# Reading a nanobody interface on an XRE family regulator

The target is a bacterial transcriptional regulator of the XRE family, possibly a single domain of the full protein.

Target sequence: MNTRLSVIVGCNIKRHRKKLCLSQEKLAERAGLHRTYIGGVERGERNITLDSLQVIAIALNIAPTKLIMETNNV

Starting nanobody: QVQLVESGGGLVQAGGSLRLSCAASGSSFEPVLAGWYRQAPGKQRELVATISSGGRINYADSVKGRFTISRDNAKNTVYLQMNSLKPEDTAVYYCRHLYWYSDRNYEYWGQGTQVTVSS

In silico complex, binder last:
């Protein structure tokens, strides 16, 4: 596994957000975060805190572990 | 079942202050996220202020520096102190709690309280 965790989390957030047909701004609103925060997180440009990870996961209605797991394993 | 009861709304002159309260009953759990959202006539509901279980606070840009969110966990109550009120703050204010248990979220909203700021 050579992918940075921040990139894995960002990709997972984007994938789950799109399954719910949510914009980045709408997800930020549901997670109680600033409207521009999600974009930076999805691109792997922010060091997300555990608190922010939790509220984003809850806003997506998934367990936080779903955001950490790399989905390309077999 | 969680119930959220808002209080503290009303009519106030521009430049005035109000304090909203949101008391939660039916759960001893701390919400993962609690906060205030508002909806003015003809507009979409928007985030005003939120506080997470970890203590992270976020404000909408339009209220930053004028509004303060706080909580009293012993009373299961979240507060919104609104200072320097403007006519554009006129809206129905809703309390929202978000919980996580049994592998899913649970979202609760209060009934809404009207805030009217006259010029």
């Amino acid at each position: 596994m050579n992918t940075r965790l921040s990139v894995i989390v960002g990709c997972n957030i984007k994938r789950h957000r799109k399954k719910l047909c949510l914009s980045q701004e709408k997800l930020a609103e549901r997670a109680g975060l600033h409207r521009t925060y999600i974009g930076g997180v999805e691109r792997g440009e922010r060091n997300i805190t555990l608190d922010s990870l939790q509220v984003i996961a809850i806003a997506l209605n998934i367990a936080p572990t779903k955001l950490i797991m790399e989905t390309n394993n077999v | 079942q969680v119930q959220l009861v808002e209080s503290g709304g009303g009519l106030v002159q521009a430049g005035g202050s109000l304090r909203l309260s949101c008391a939660a009953s039916g759960s001893s759990f701390e919400p993962v996220l609690a906060g205030w959202y508002r909806q003015a006539p003809g507009k979409q509901r928007e985030l005003v202020a939120t506080i997470s279980s970890g203590g992270r606070i976020n404000y909408a840009d339009s209220v930053k520096g004028r509004f303060t969110i706080s909580r009293d966990n012993a009373k299961n109550t979240v507060y919104l102190q609104m200072n320097s009120l403007k006519p554009e703050d006129t809206a129905v204010y809703y309390c929202r709690h978000l919980y996580w248990y049994s592998d899913r979220n649970y979202e609760y909203w209060g009934q809404g309280t009207q805030v009217t700021v006259s010029s």

The site combines a target loop, Gly32 to Arg35, with helical surfaces that include Glu29, Arg30, Asp51, Gln54, Val55 and Ile58. Numbering runs sequentially along each chain and follows no antibody scheme. Every structure and outcome here is computed, and none rests on a binding measurement.

Each trial is compared with the current lead, initially the starting nanobody.

## 1. T50S/L98S

What happens when binder Thr50 in CDR2 and Leu98 in CDR3 both shrink to serine?

Result: The pair is expected to hurt. Ser50 keeps threonine's packing and hydrogen bond to the backbone of target Gly32. Ser98, however, hardly reaches target Ile58, which leucine rested against, and binder Asn105 stops packing against target Asn61. Lost hydrophobic contact at 98 seems the likelier cause, although neither substitution is isolated.

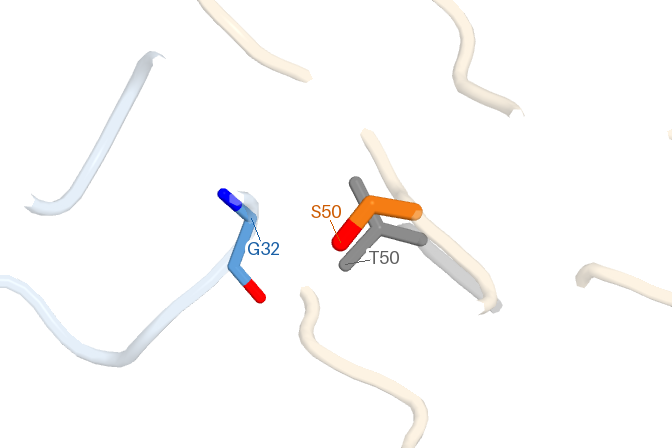
T50S beside target Gly32, with the old side chain gray, the new one orange and the target blue. In every panel, a dashed line is a polar contact in that particular model; the text follows the consensus of the predictions, so the two can differ.

## 2. S52K/R56M

How does CDR2 respond to lysine at 52 and methionine at 56?

Result: The calculation strongly disfavors them. In the current lead, binder Ser52 hydrogen-bonds to target Asp51, and binder Arg56 lies against target Leu33. Lysine might seem a natural partner for aspartate, but the variant has no reliable binding geometry in which to check for that pairing.

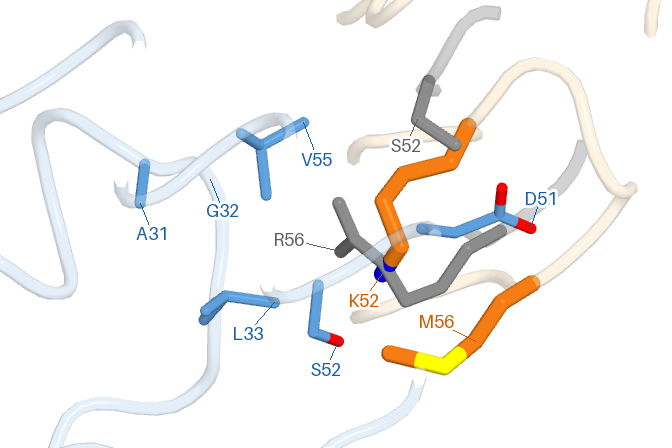
S52K/R56M with target residues including Leu33, Asp51 and Val55.

## 3. R96Y/L98A

Suppose CDR3 takes tyrosine at 96 and alanine at 98: what follows?

Result: This variant is predicted to bind much more weakly. Binder Arg96 normally hydrogen-bonds to the backbone of target Arg30, while binder Leu98 covers target Ile58. The new contacts are uncertain, but tyrosine may be unable to reproduce arginine's bond, and alanine offers little hydrophobic surface.

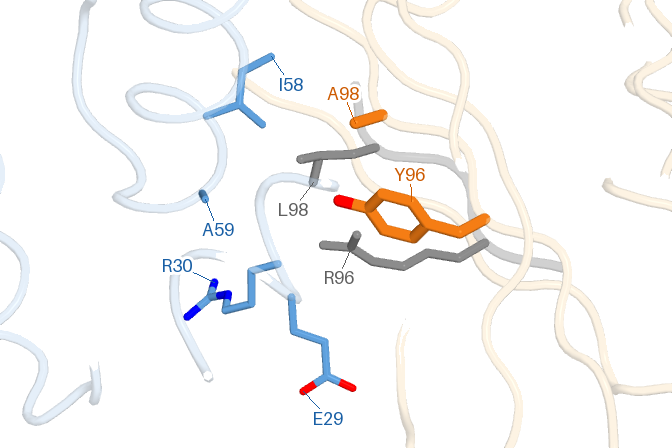
R96Y/L98A with target Glu29, Arg30, Ile58 and Ala59.

## 4. R56Y/L98P

What about tyrosine at 56 in CDR2 with proline at 98 in CDR3?

Result: The combination is predicted to be severely damaging. It replaces the side chains that meet target Leu33 and Ile58, and no dependable complex emerges. Proline restricts the backbone and could distort CDR3, though its effect cannot be separated from tyrosine's.

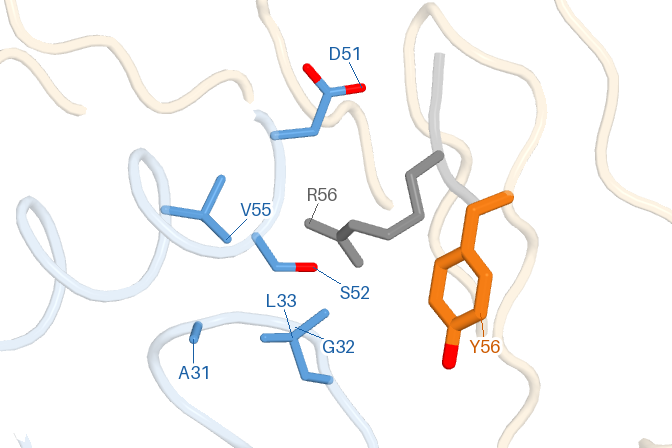
R56Y with target residues including Gly32, Leu33 and Asp51.

## 5. R56L/L98W

How do leucine and tryptophan fare at those same binder positions?

Result: They are expected to hurt badly. Hydrophobic residues might in principle suit target Leu33 and Ile58, the original partners, yet the variant cannot be placed with confidence. Tryptophan may fit poorly where leucine sat, but the substitution at 56 could also contribute.

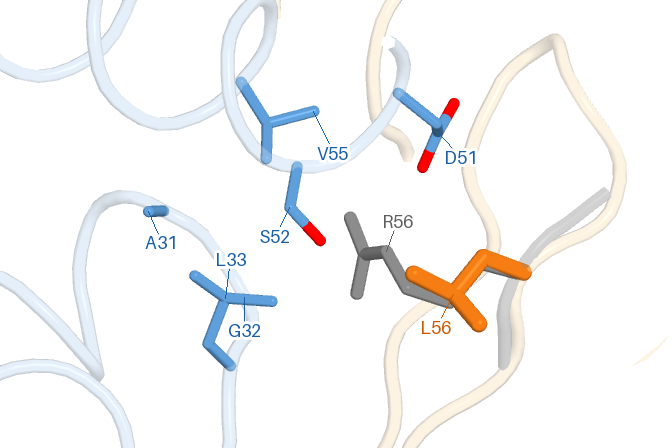
R56L laid onto the earlier design's pose, near target Leu33, Asp51 and Val55.

## 6. R96E

What does reversing the charge at CDR3 position 96 do?

Result: It is strongly disfavored by the calculation. Binder Arg96 rests against target Arg30 and bonds to its backbone, whereas the glutamate variant has no trustworthy placement. Glutamate cannot donate a hydrogen bond to a carbonyl, and nearby target Glu29 may repel it. This single substitution suggests that a long, positive donor matters here.

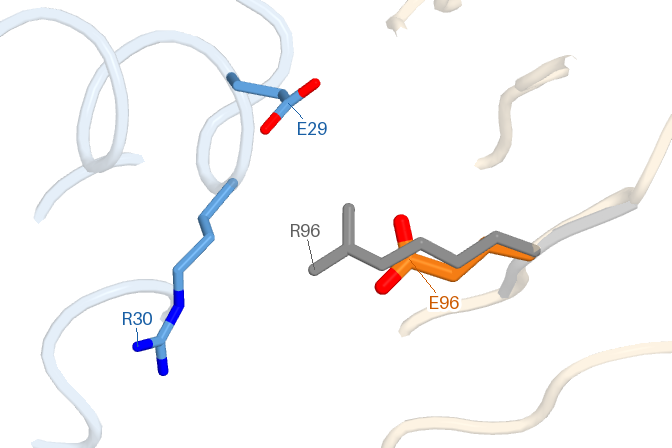
R96E overlaid on the earlier design's pose, beside target Glu29 and Arg30.

## 7. S53Y

What if binder Ser53 in CDR2 grows into tyrosine?

Result: Much weaker binding is predicted. Serine only grazes target Gln54, and tyrosine only grazes target Asp51. Elsewhere, binder Asn105 gains a hydrogen bond to target Asn61, but binder Leu33 loses target Ala31, and binder Trp100 loses target Asn61 and Ile62. The ring may shift the nanobody while adding little contact of its own.

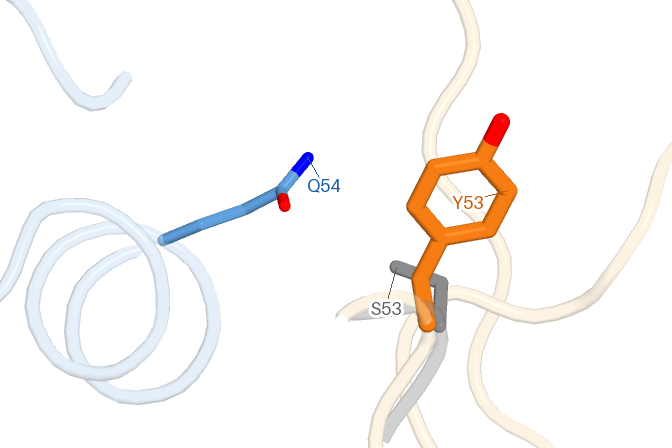
S53Y with target Gln54.

## 8. V32Y/R104L

How does the binder take tyrosine at 32 in CDR1 and leucine at 104 in CDR3?

Result: Together they are predicted to be highly damaging. Binder Val32 sits against target Gln54, while binder Arg104 merely brushes target Asn61. The variant's contacts are unresolved, so crowding by the larger tyrosine is only a plausible explanation.

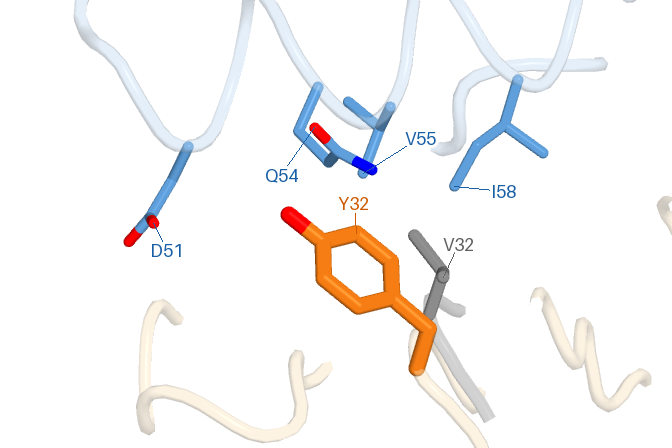
V32Y with target Asp51, Gln54, Val55 and Ile58.

## 9. S52L

What comes of exchanging polar Ser52 in CDR2 for leucine?

Result: The variant is predicted to bind more tightly and becomes the current lead. Serine's hydrogen bond to target Asp51 gives way to leucine packing against target Asp51 and Val55. Binder Leu33 also reaches target Val55, binder Arg56 meets target Tyr37, and binder Asn105 settles against target Ile58.

Some packing disappears: binder Leu33 with target Ala31, binder Arg96 with target Arg30, and binder Trp100 with target Asn61. Covering the hydrophobic Val55 plausibly outweighs these losses, especially as water can often replace a surface hydrogen bond.

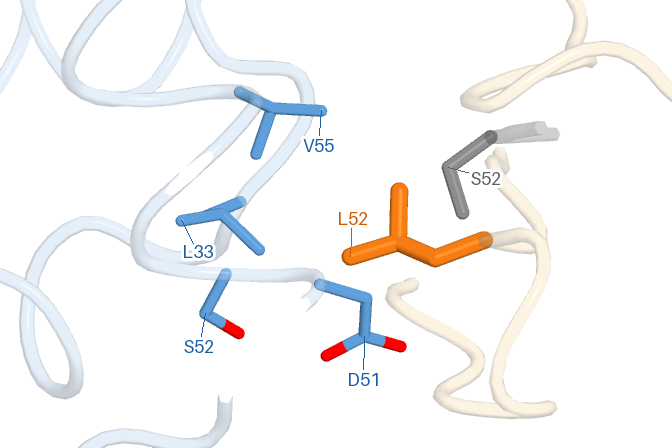
S52L with target Leu33, Asp51, Ser52 and Val55.

## 10. R56E/N105G

With Leu52 in place, what do glutamate at 56 in CDR2 and glycine at 105 in CDR3 bring?

Result: The pair is predicted to be advantageous, and both join S52L in the current lead. Binder Arg56 lay against target Tyr37 and hydrogen-bonded to target Ser52. Glu56 bonds to target Thr49 and Ser52, whose hydroxyl groups suit a carboxylate.

Gly105 gives up most of asparagine's contact with target Ile58, while binder Trp100 gains packing against target Pro64. Binder Asn58 moves its hydrogen bond from the backbone of target Gly32 to that of His34. Better polar pairing and a roomier CDR3 may both contribute, but the credit cannot be divided.

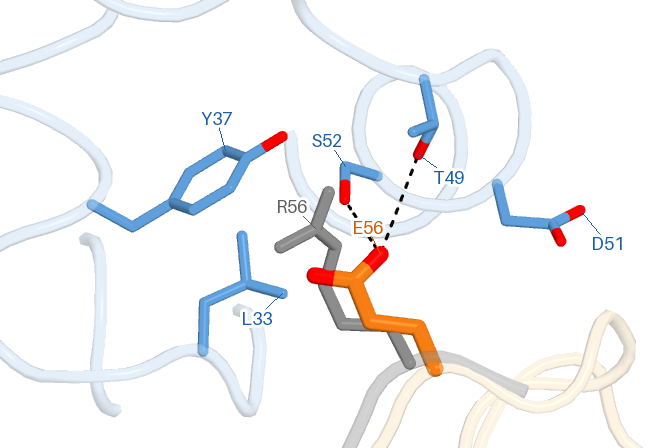
R56E with target residues including Tyr37, Thr49 and Ser52.

## 11. G54R/E56R

What happens with arginine at both 54 and 56 in CDR2?

Result: The calculation disfavors this pair. The backbone hydrogen bond from binder Gly54 to target Asp51 is replaced by packing, with no salt bridge despite the opposite charges. Arg56 regains target Tyr37 and keeps the bond to target Ser52, but loses target Thr49. The surrendered hydrogen bonds may be worth more than the added packing.

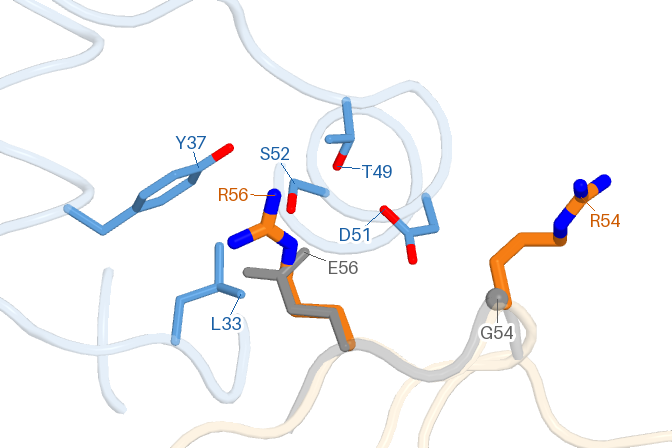
G54R/E56R with target residues including Tyr37, Thr49, Asp51 and Ser52.

## 12. Y59H

How does histidine compare with tyrosine at CDR2 position 59?

Result: It is predicted to be tolerated, with essentially no change, and the current lead keeps tyrosine. Either ring only skims target His34, which probably explains why the exchange matters so little.

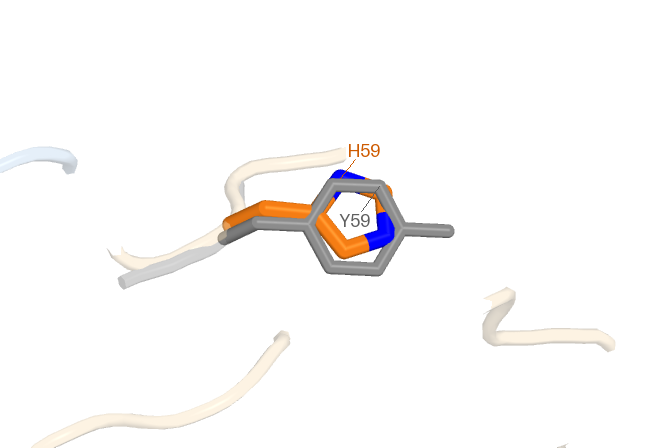
Y59H, with no target residue close enough to be drawn.

## 13. G105F

What if binder Gly105 in CDR3 becomes phenylalanine?

Result: This substitution is expected to hurt. The ring presses against target Ile58, which glycine scarcely reached, but binder Trp100 loses its packing against target Gln54. Bulk at 105 may displace the tryptophan, so a new contact has to be weighed against what its neighbors lose.

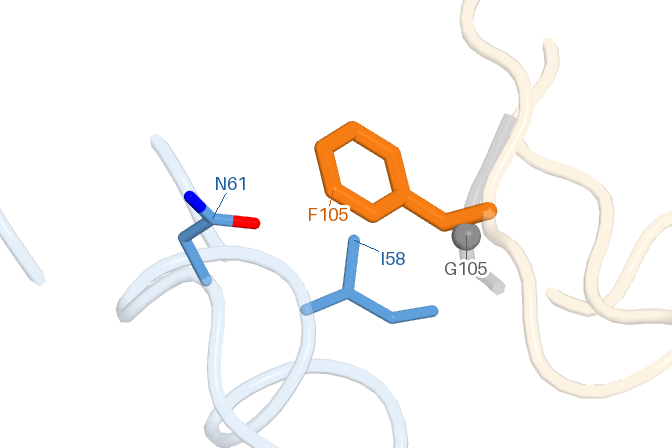
G105F with target Ile58 and Asn61.

## 14. V32I/W100D

What follows from isoleucine at 32 in CDR1 and aspartate at 100 in CDR3?

Result: The variant is predicted to bind far more weakly. In the current lead, Val32 meets target Gln54, and Trp100 spreads across target Gln54, Ile58 and Pro64. No reliable arrangement is found for the variant. Trading that broad ring for a small charged group is the likelier problem, although isoleucine is not tested alone.

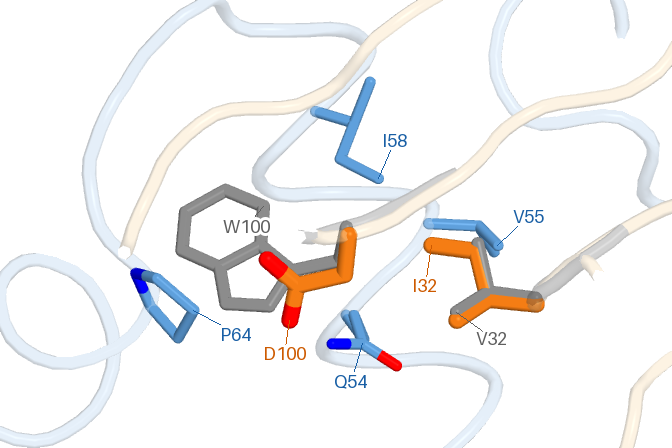
V32I/W100D laid onto the earlier design's pose, with target Gln54, Val55, Ile58 and Pro64.

## 15. N58I

How does isoleucine serve in place of binder Asn58 in CDR2?

Result: It is disfavored by the calculation. Asparagine lies against target Leu33 and hydrogen-bonds to the backbone of target His34. Isoleucine touches both residues, but its side chain cannot form that bond.

Although the backbone of binder Tyr59 picks up a bond to His34, binder Leu33 and Thr50 lose packing against target Gly32, and binder Glu56 loses target Thr49. Asparagine's amide may help keep these neighboring contacts aligned.

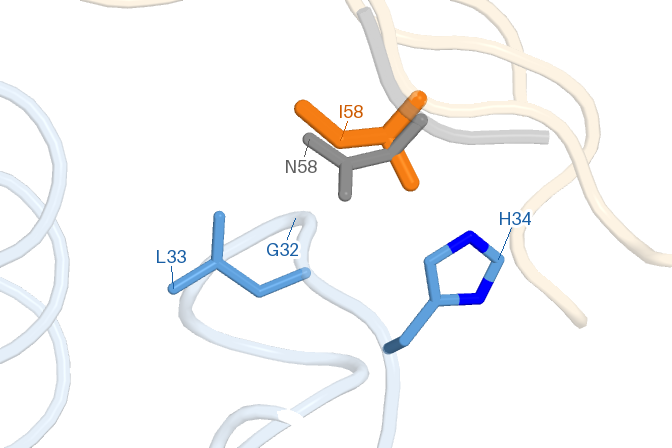
N58I with target Gly32, Leu33 and His34.

## 16. E30R

What is the effect of reversing the charge of binder Glu30 in CDR1?

Result: Predicted binding stays about the same, and the substitution is not carried forward. Neither glutamate nor arginine makes a lasting contact with the target, so the charge here appears to matter little.

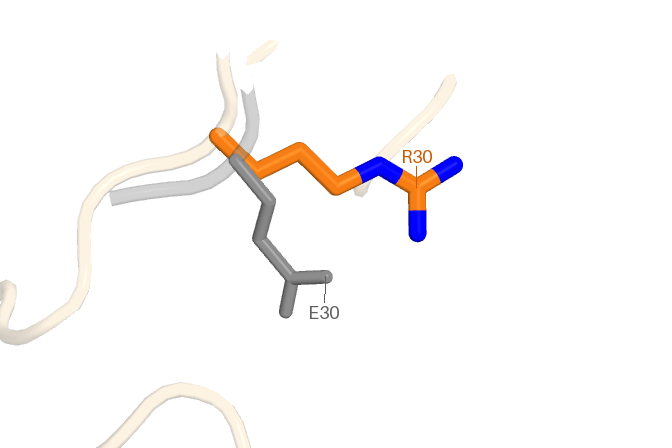
E30R, with no target residue near enough to show.

## 17. L52H/S53H

What do neighboring histidines at 52 and 53 do in CDR2?

Result: They are predicted to be damaging. His52 retains leucine's contact with target Val55 but not Asp51, and His53 loses serine's faint touch on Asp51. Binder Leu33 leaves Val55, and binder Glu56 loses its bonds to target Thr49 and Ser52. New contacts from binder Leu47 to target Glu29 and binder Asn58 to target Gly32 apparently do not compensate. The polar rings may seat this part of CDR2 less snugly.

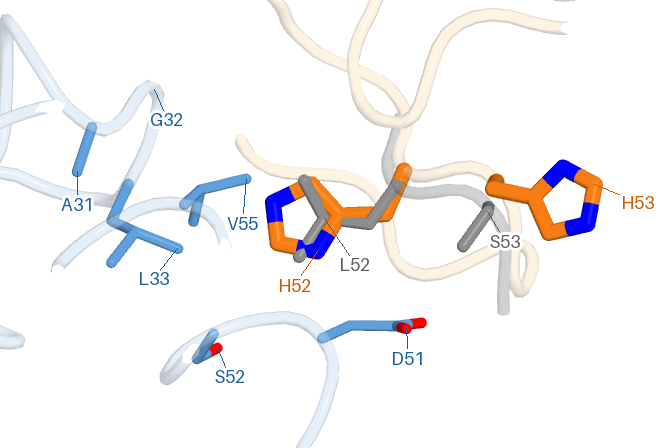
L52H/S53H with target residues including Asp51, Ser52 and Val55.

## 18. L52V/Y59T

How does CDR2 fare with valine at 52 and threonine at 59?

Result: Weaker binding is expected, and the current lead stands. Val52 still meets target Asp51 but, unlike leucine, misses target Val55. Thr59 remains as marginal to target His34 as tyrosine was. Binder Ser53 gains a hydrogen bond to Asp51, while binder Glu56 loses its bonds to target Thr49 and Ser52. Valine's shorter reach is a plausible cause, though it is not isolated.

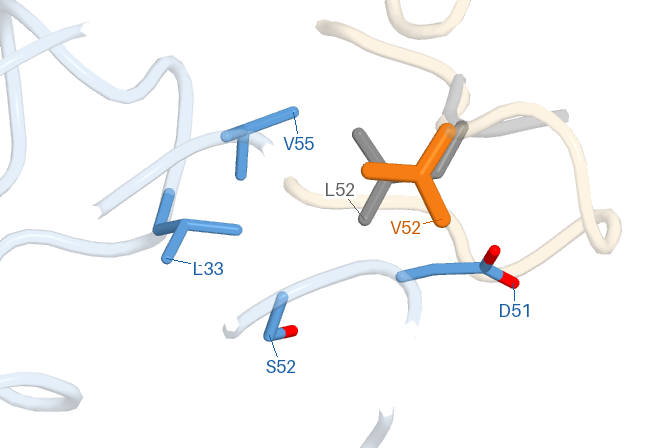
L52V with target Leu33, Asp51, Ser52 and Val55.

## What this target wants

The best design overall carries S52L/R56E/N105G. It is strongly favored over the starting nanobody, and its interface is modelled with confidence.

Final sequence: QVQLVESGGGLVQAGGSLRLSCAASGSSFEPVLAGWYRQAPGKQRELVATILSGGEINYADSVKGRFTISRDNAKNTVYLQMNSLKPEDTAVYYCRHLYWYSDRGYEYWGQGTQVTVSS

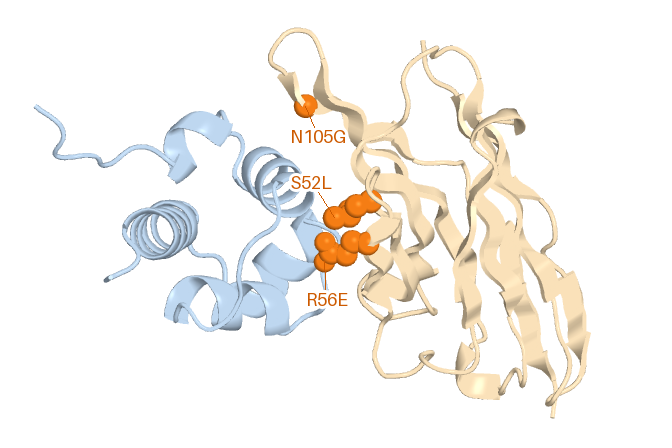
The whole final complex, with the target pale blue, the binder pale orange and side chains that differ from the start as orange spheres.

In CDR2, the predictions favor a hydrophobic side chain at 52 long enough to reach target Val55, as leucine does. Around it they favor hydrogen-bonding partners: binder Glu56 for target Thr49 and Ser52, the binder Gly54 backbone for target Asp51, and binder Thr50 and Asn58 for the target loop's backbone.

In CDR3, they favor arginine at 96 as a donor to the backbone of target Arg30, a broad aromatic at 100 across target Gln54, Ile58 and Pro64, and glycine at 105. Binder Val32, Leu33 and Leu47 add aliphatic packing. In the framework, Tyr37 bonds to the backbone of target Glu29, and Asp61 engages target His34 and Arg35.

The predictions argue against glutamate at binder position 96, large rings at 53 or 105, and isoleucine at 58. Leu98 and Trp100 are best retained, although their replacements appear only alongside other substitutions. Positions 30 and 59 show some freedom. Across this site, added packing tends to be favored only when the surrounding contacts that hold the loops in place survive it.